# Reading side-chain swaps in a minibinder against a NinB family protein

A tryptophan near the C-terminus marked one end of the binding site on this target, a NinB family protein from Burkholderiales. From there the site ran back along an extended loop to a helix bearing two glutamates. The binder was a helical miniprotein of 91 residues.

Target sequence: MAKQVFHLVNDAVRRNARQAILNAPEGYMCDISPPTKKRIQEEKYHAMIGDIAKQVDLIGCRRSAEDAKRLLIDAFARVMREAGTPLRQEGRILPSLDGSGFVQLGIQSRKFTVKEASEFIEYLYAFGSERGVFWSERVDIPEWVK

Starting binder sequence: MRFYERFIKKYGRKKAVKLMKRLSKAALEGAKEGKPSSYAEASKIIIELLSEEGGITREDVIQLLFMNVFRTKEAAEAFVDYVIEKYEKNR

Predicted structure:
């Protein structure tokens, strides 16, 4: 059986988590822990990529979040290389499955170190801010402010 | 000229992004507790920006907060005015 994971960000997910606990077989364990730093960073830069994809033309037009992610990771990798701090994943190449050639594997953001993800977030802030992006990770005014 | 173009012109790209990130982080962290005291760092940064010579205005700070922190421009305006009023009261 696969492990169920619930990120408790709203009431709907909390209700689903509650139902999963109630339906779990006897003897199952429930672990509740804070999210890892890498998980927090991953959620942050994915939201930022989405914000850029919605608001900025990339190579002549709006792109899907998936295509924007690939373009932005590539641009980030180039900036890091030019700065003398290439990403750990740069240049991953594997043989093709039939052995006839090589496949160049792209950079996977989920494999960024904590430091690399921090640099990526900073790169995205600069990229979007220079282009007038409104970031979705915004909040309501505190009630005690009038 | 757009607000962020003046902001970048005054501070340079690197420093401008660092300031935007610093203010955004401070305000979003403050929002987790949502108490006046939890916004102390964000308030300090706002006052620093408004106190510097060189063309960063109340409207610029409001726009920066609207882009990065608050969902509406009205919320950003109310927060900035609250911070200014509190600073002047406690001066």
């Amino acid at each position: 059986m696969a492990k169920q994971v619930f990120h408790l960000v709203n009431d709907a997910v909390r209700r689903n988590a509650r139902q999963a606990i109630l339906n779990a077989p006897e003897g199952y364990m429930c672990d509740i822990s804070p999210p890892t730093k890498k998980r927090i960073q991953e959620e942050k830069y994915h939201a930022m990529i989405g914000d850029i994809a919605k608001q900025v033309d990339l190579i002549g037009c709006r792109r899907s979040a998936e295509d924007a992610k690939r373009l932005l990771i590539d641009a980030f990798a180039r900036v890091m290389r030019e700065a003398g701090t290439p990403l750990r994943q740069e240049g991953r190449i594997l043989p093709s499955l039939d052995g006839s050639g090589f496949v160049q594997l792209g950079i996977q953001s989920r494999k960024f170190t904590v430091k690399e993800a921090s640099e990526f977030i900073e790169y995205l802030y600069a990229f979007g801010s220079e282009r007038g992006v409104f970031w979705s990770e915004r909040v309501d005014i505190p009630e005690w402010v009038k | 000229m757009r607000f962020y173009e003046r902001f970048i012109k005054k501070y340079g790209r690197k420093k401008a992004v660092k300031l935007m990130k610093r203010l955004s982080k401070a305000a979003l962290e403050g929002a987790k507790e949502g108490k006046p005291s939890s916004y102390a760092e964000a308030s300090k940064i706002i006052i620093e920006l408004l106190s510097e010579e060189g063309g960063i205005t109340r409207e610029d700070v409001i726009q920066l907060l609207f882009m990065n922190v608050f969902r509406t421009k009205e919320a950003a305006e109310a927060f900035v005015d609250y911070v200014i009023e509190k600073y002047e009261k406690n001066r």

All structures here came from modelling, and every effect on binding was predicted from them rather than measured.

In the starting model, that tryptophan, target Trp144, lay against binder Pro36, Tyr39 and Tyr82. Binder residues 66 to 71 followed the target loop from Gly132 to Ile141, while binder helices 1 and 2 met the target helix carrying Glu122 and Glu130. Each candidate made one swap in the running best and was compared with it.

## V69Y

Replacing Val69 in binder helix 4 with tyrosine sent computed binding down. The valine had formed a backbone-to-backbone hydrogen bond with target Val139, whereas the candidate could not be placed reliably. A bulky ring may have kept the two backbones apart.

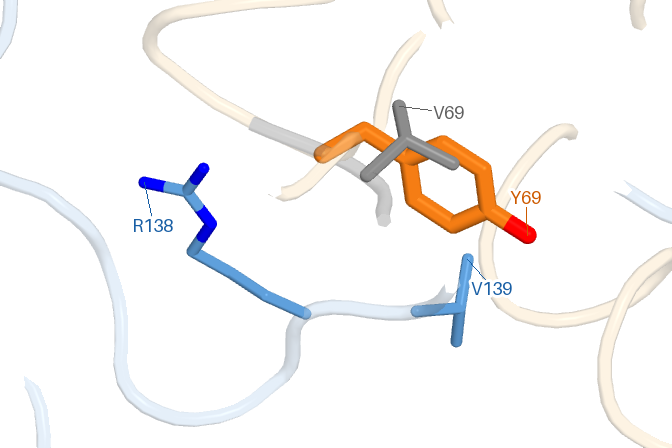
The V69Y swap is shown near target Arg138 and Val139, with the old side chain gray, the new one orange and target residues blue. Dashes in these pictures mark polar contacts in a single prediction; the description keeps to bonds found in a majority of the models.

## F70M

Computed binding went down when Phe70, in a binder loop, became methionine. The ring had rested on target Val139, Asp140 and Ile141. No dependable arrangement emerged with methionine, so it was only an inference that a flexible hydrophobic chain could not replace a broad, flat ring.

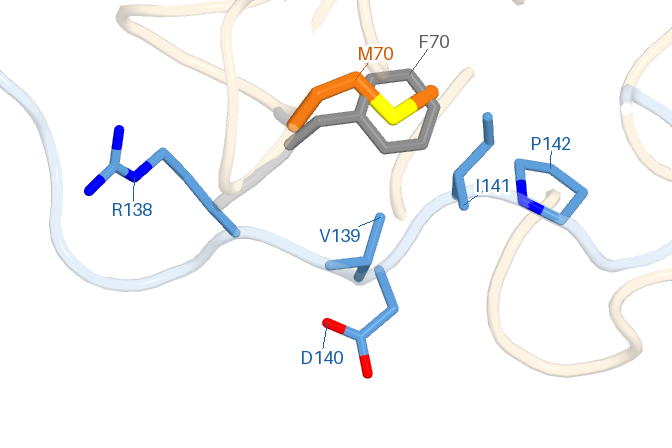
The F70M swap is shown beside the target loop from Arg138 to Pro142.

## K35Y

Tyrosine in place of the binder's loop residue Lys35 lowered computed binding. The lysine had only grazed target Trp144, and the candidate's position on the target was uncertain. So faint an original contact did not explain the decline.

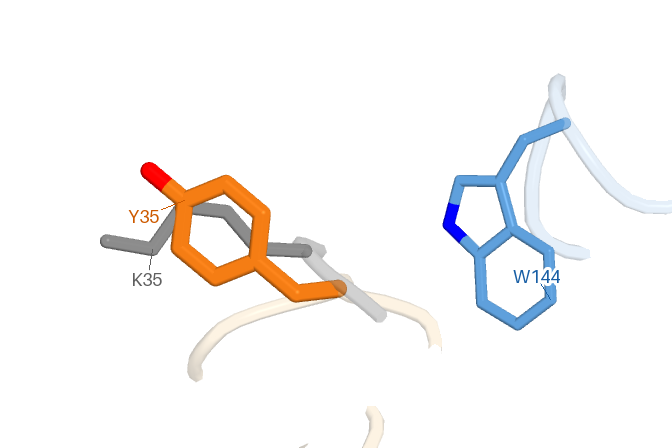
The K35Y swap is shown with target Trp144.

## R71E

With binder loop residue Arg71 changed to glutamate, computed binding fell. Arginine had formed a salt bridge with target Asp140, lain against Arg138 and Val139, and hydrogen-bonded to their backbones. The candidate gave no trustworthy complex, plausibly because its new negative charge repelled Asp140.

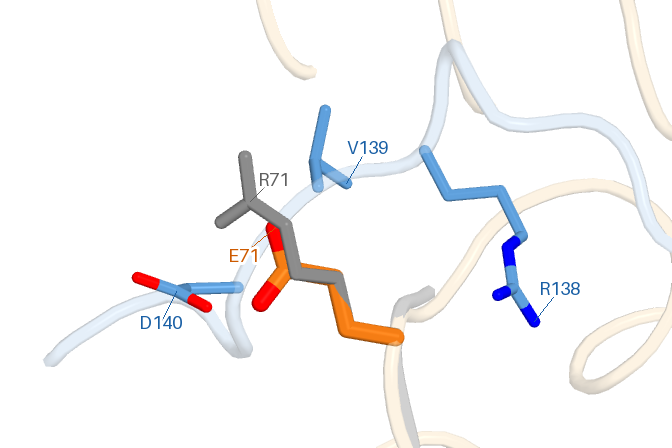
The R71E swap is shown with target Arg138, Val139 and Asp140.

## N68W

Swapping Asn68 of binder helix 4 for tryptophan brought computed binding down. Asparagine had made a hydrogen bond to target Trp135, and the model could not settle on a placement for the candidate. The large indole probably fitted poorly where a small polar group had sat.

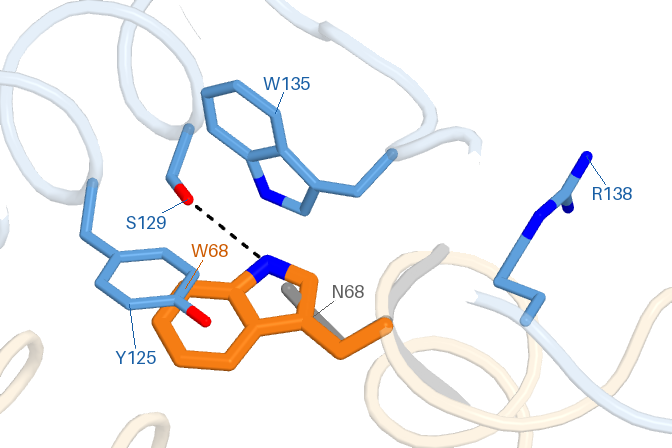
The N68W swap is shown among target Tyr125, Ser129, Trp135 and Arg138.

## R13K

Computed binding held about level when Arg13 in binder helix 2 became lysine. Both side chains touched target Glu130 and formed a salt bridge with it, suggesting that either positive group could serve. The starting design remained the running best.

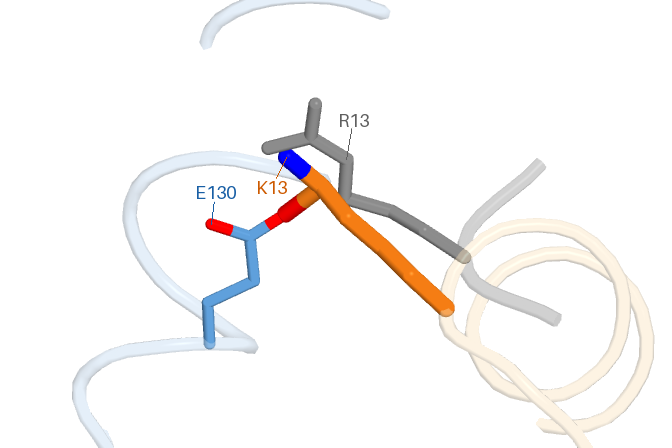
The R13K swap is shown with target Glu130.

## K25E

Changing Lys25 of binder helix 2 to glutamate sent computed binding sharply up. Lysine had made no lasting contact, but glutamate lay against target Lys44 and formed a salt bridge. The charge reversal likely turned repulsion into attraction.

Other contacts shifted too: binder Val17 reached target Glu122, for example, while binder Lys21 lost its salt bridge to that residue. K25E was carried forward in the new running best.

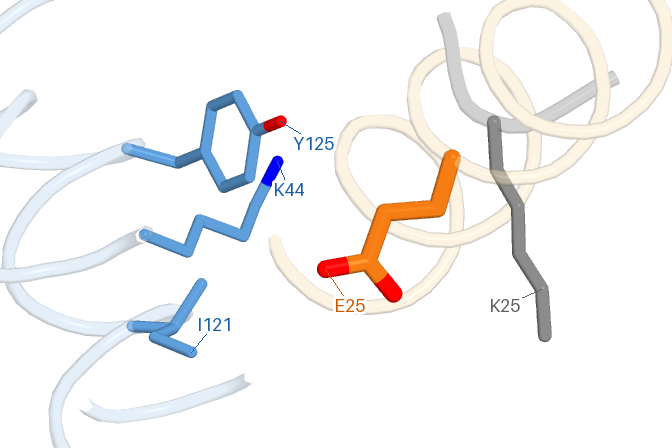
The K25E swap is shown with target Lys44, Ile121 and Tyr125.

## K21N

Asparagine in place of Lys21, also in binder helix 2, drove computed binding far down. Lysine had stretched across target Ile121, Glu122 and Tyr125. Asparagine hydrogen-bonded to the Glu122 backbone but packed only against Tyr125, which binder Met20 no longer touched. The new bond apparently could not replace the surface covered by a long side chain.

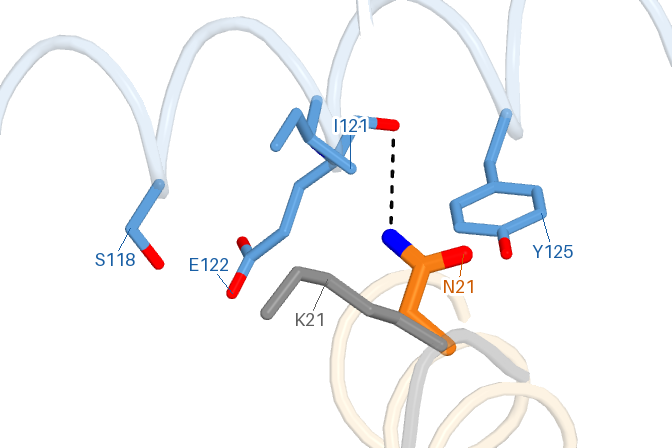
The K21N swap is shown with target Ser118, Ile121, Glu122 and Tyr125.

## F3Y

Computed binding went up when Phe3 in binder helix 1 became tyrosine. Phenylalanine had merely brushed target Ser129, whereas tyrosine hydrogen-bonded to it. The added hydroxyl seemed to supply a polar partner while preserving the ring, although binder Met1 lost contact with target Gly132. F3Y joined K25E in the running best.

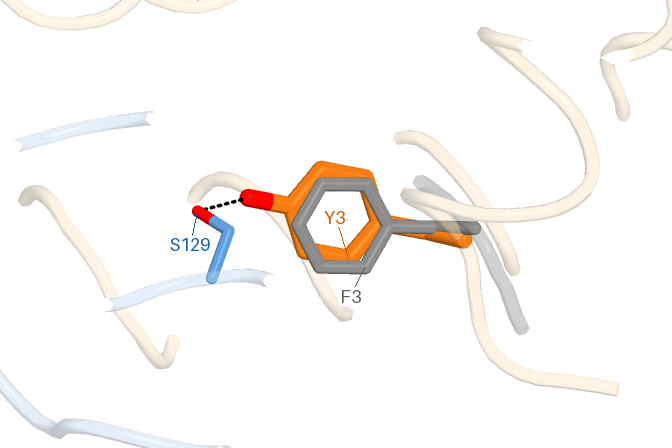
The F3Y swap is shown with target Ser129.

## F70K

A lysine replacing Phe70 in the binder loop took computed binding steeply down. In the running best, the ring had covered target Val139 and Ile141. Lysine kept Val139 and added a hydrogen bond from its backbone to target Arg138, but lost Ile141. Binder Tyr3 also lost its bond to target Ser129. A charged chain appeared ill suited to this hydrophobic patch.

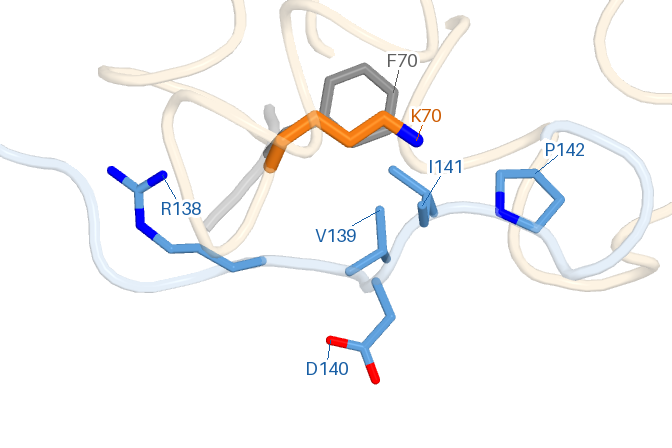
The F70K swap is shown along target residues Arg138 to Pro142.

## F70L

When binder Phe70 became leucine, computed binding dropped a long way. Leucine touched target Val139 but not Ile141, and the links from binder Tyr3 to target Ser129 and binder Glu25 to target Lys44 disappeared. Taken with methionine and lysine, this suggested that the position needed the ring's reach and shape as well as its hydrophobicity.

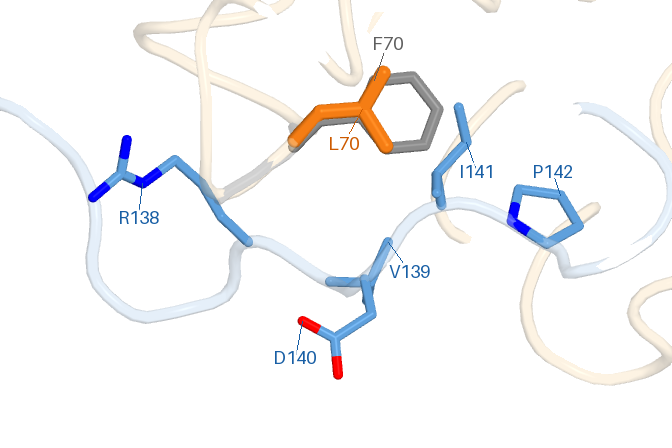
The F70L swap is shown with target Val139, Ile141 and their loop neighbours.

## V17K

Exchanging Val17 in binder helix 2 for lysine pushed computed binding far down. Valine had sat against target Glu122 and Ala126. Lysine gained a salt bridge with Glu122 but gave up Ala126. A compact nonpolar fit seemed to matter more here than an added charge pair.

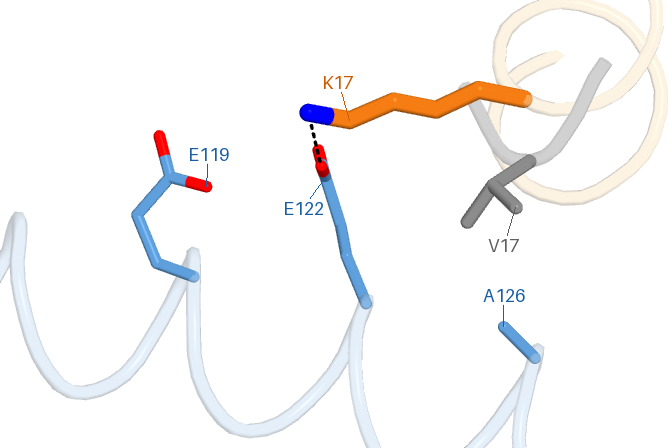
The V17K swap is shown with target Glu119, Glu122 and Ala126.

## G30A

Alanine in place of Gly30 in binder helix 2 moved computed binding up. Neither residue touched the target consistently, so contacts did not explain the gain. Alanine generally favors a helix more than glycine does and may have steadied the binder's fold. The running best now carried G30A alongside K25E and F3Y.

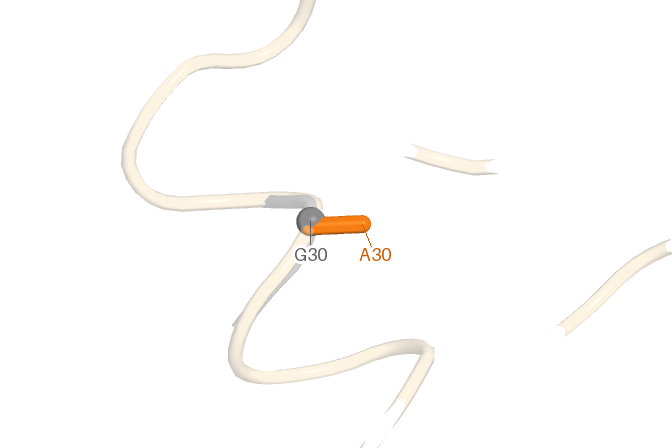
The G30A swap is shown with no target residue near enough to draw.

## L28K

Computed binding fell heavily when Leu28 of binder helix 2 became lysine. Leucine had nestled against target Glu137 and Val139, while the candidate had no reliable docking position. Despite the nearby glutamate, burying a charge beside Val139 may have been too costly.

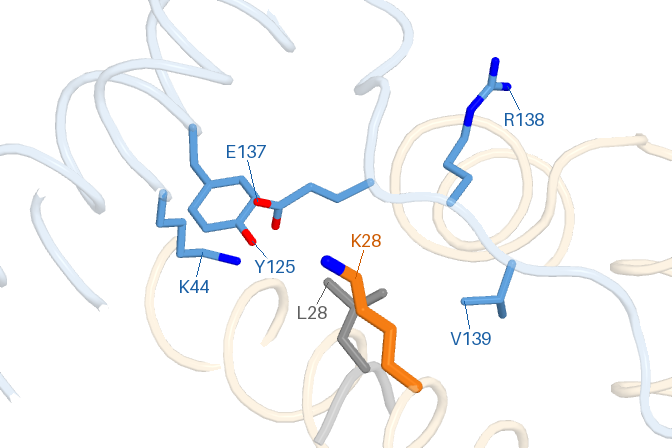
The L28K swap is shown with target Lys44, Tyr125 and Glu137 to Val139.

## A75L

Turning Ala75 of binder helix 5 into leucine sent computed binding far down. Alanine's methyl group had met target Ile141. The candidate's placement was too uncertain to read contacts from, but a larger side chain could have crowded an already close fit.

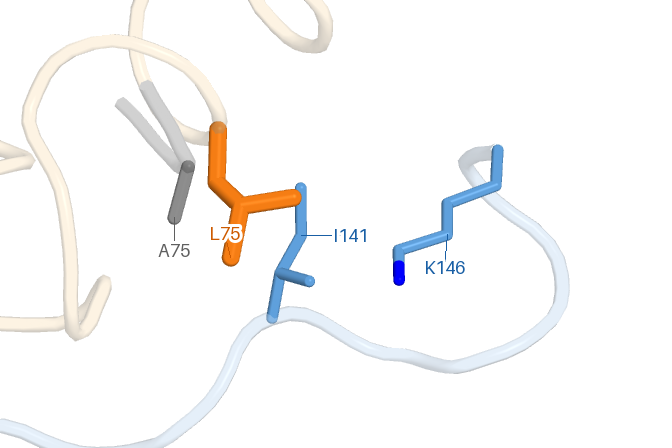
The A75L swap is shown laid onto the earlier design's pose, with target Ile141 and Lys146.

## R71Y

With tyrosine replacing binder loop residue Arg71, computed binding went down sharply. Tyrosine preserved the hydrogen bonds to the backbones of target Arg138 and Val139 and touched Asp140, but the salt bridge was gone. More distant contacts, including binder Tyr3 with target Ser129, were lost too. Both this swap and R71E pointed to a need for positive charge opposite Asp140.

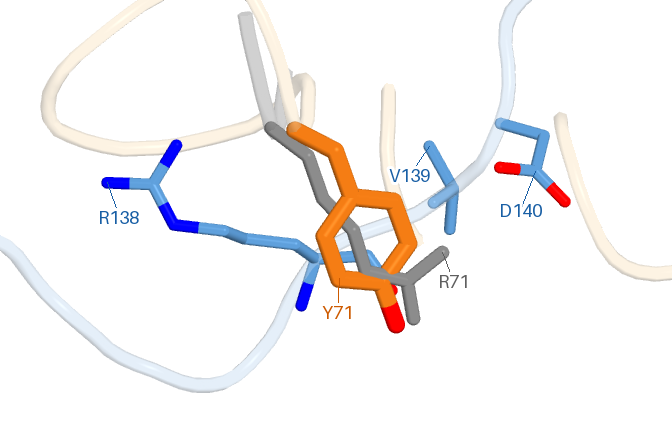
The R71Y swap is shown with target Arg138, Val139 and Asp140.

## E25K

Returning Glu25 in binder helix 2 to lysine brought computed binding steeply down. The salt bridge with target Lys44 vanished, and the lysine found no stable partner. Binder Lys18 also lost its salt bridge with target Glu122, and binder Tyr3 its bond to target Ser129. The reversal supported the inference that position 25 favored a negative charge.

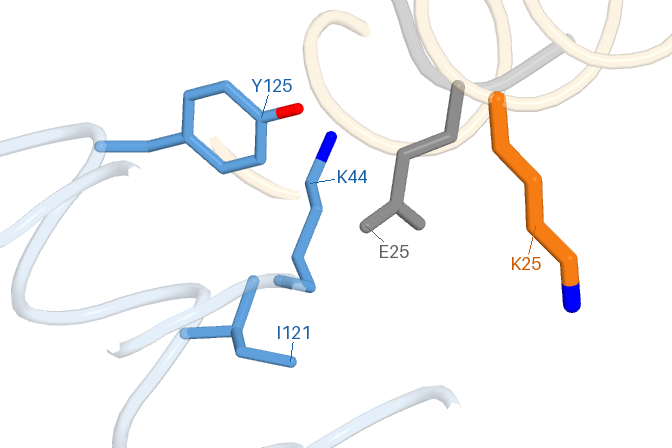
The E25K swap is shown with target Lys44, Ile121 and Tyr125.

## F3Y, K25E and G30A together

The best design overall combined F3Y, K25E and G30A. Its computed binding was far above that of the start, and its interface was predicted with confidence.

Final binder sequence: MRYYERFIKKYGRKKAVKLMKRLSEAALEAAKEGKPSSYAEASKIIIELLSEEGGITREDVIQLLFMNVFRTKEAAEAFVDYVIEKYEKNR

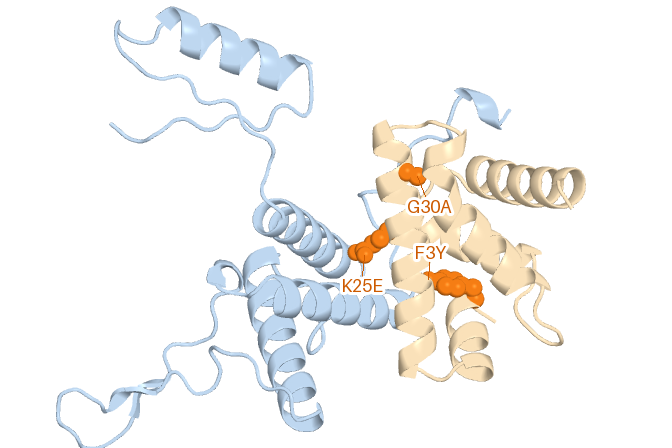
The whole final complex is shown with the target pale blue, the binder pale orange and the side chains that differ from the start as orange spheres.

## What the predictions favored

Along the target loop, the predictions favored close backbone pairing supported by well-fitted side chains. On the binder, that meant a small polar Asn68, a compact Val69, an aromatic Phe70 spanning target Val139 and Ile141, and a positive Arg71 opposite target Asp140. A hydrophobic Leu28 and a small Ala75 completed that face of the binder. Binder Pro36, Tyr39 and Tyr82 still surrounded target Trp144, although no swap tested them.

Elsewhere, the predictions favored an acidic binder residue 25 facing target Lys44 and a tyrosine at position 3 reaching target Ser129. They also preferred a compact nonpolar residue at binder position 17 and a long lysine at 21. Arginine and lysine served about equally at 13, and alanine was preferred to glycine at 30, away from direct contact.

The changes to avoid, by these predictions, were large side chains at binder positions 68, 69 and 75, tyrosine at 35, lysine at 17, 25 or 28, and loss of the ring at 70 or the positive charge at 71. A new hydrogen bond or salt bridge was a poor trade when the swapped residue gave up its own packing to make it.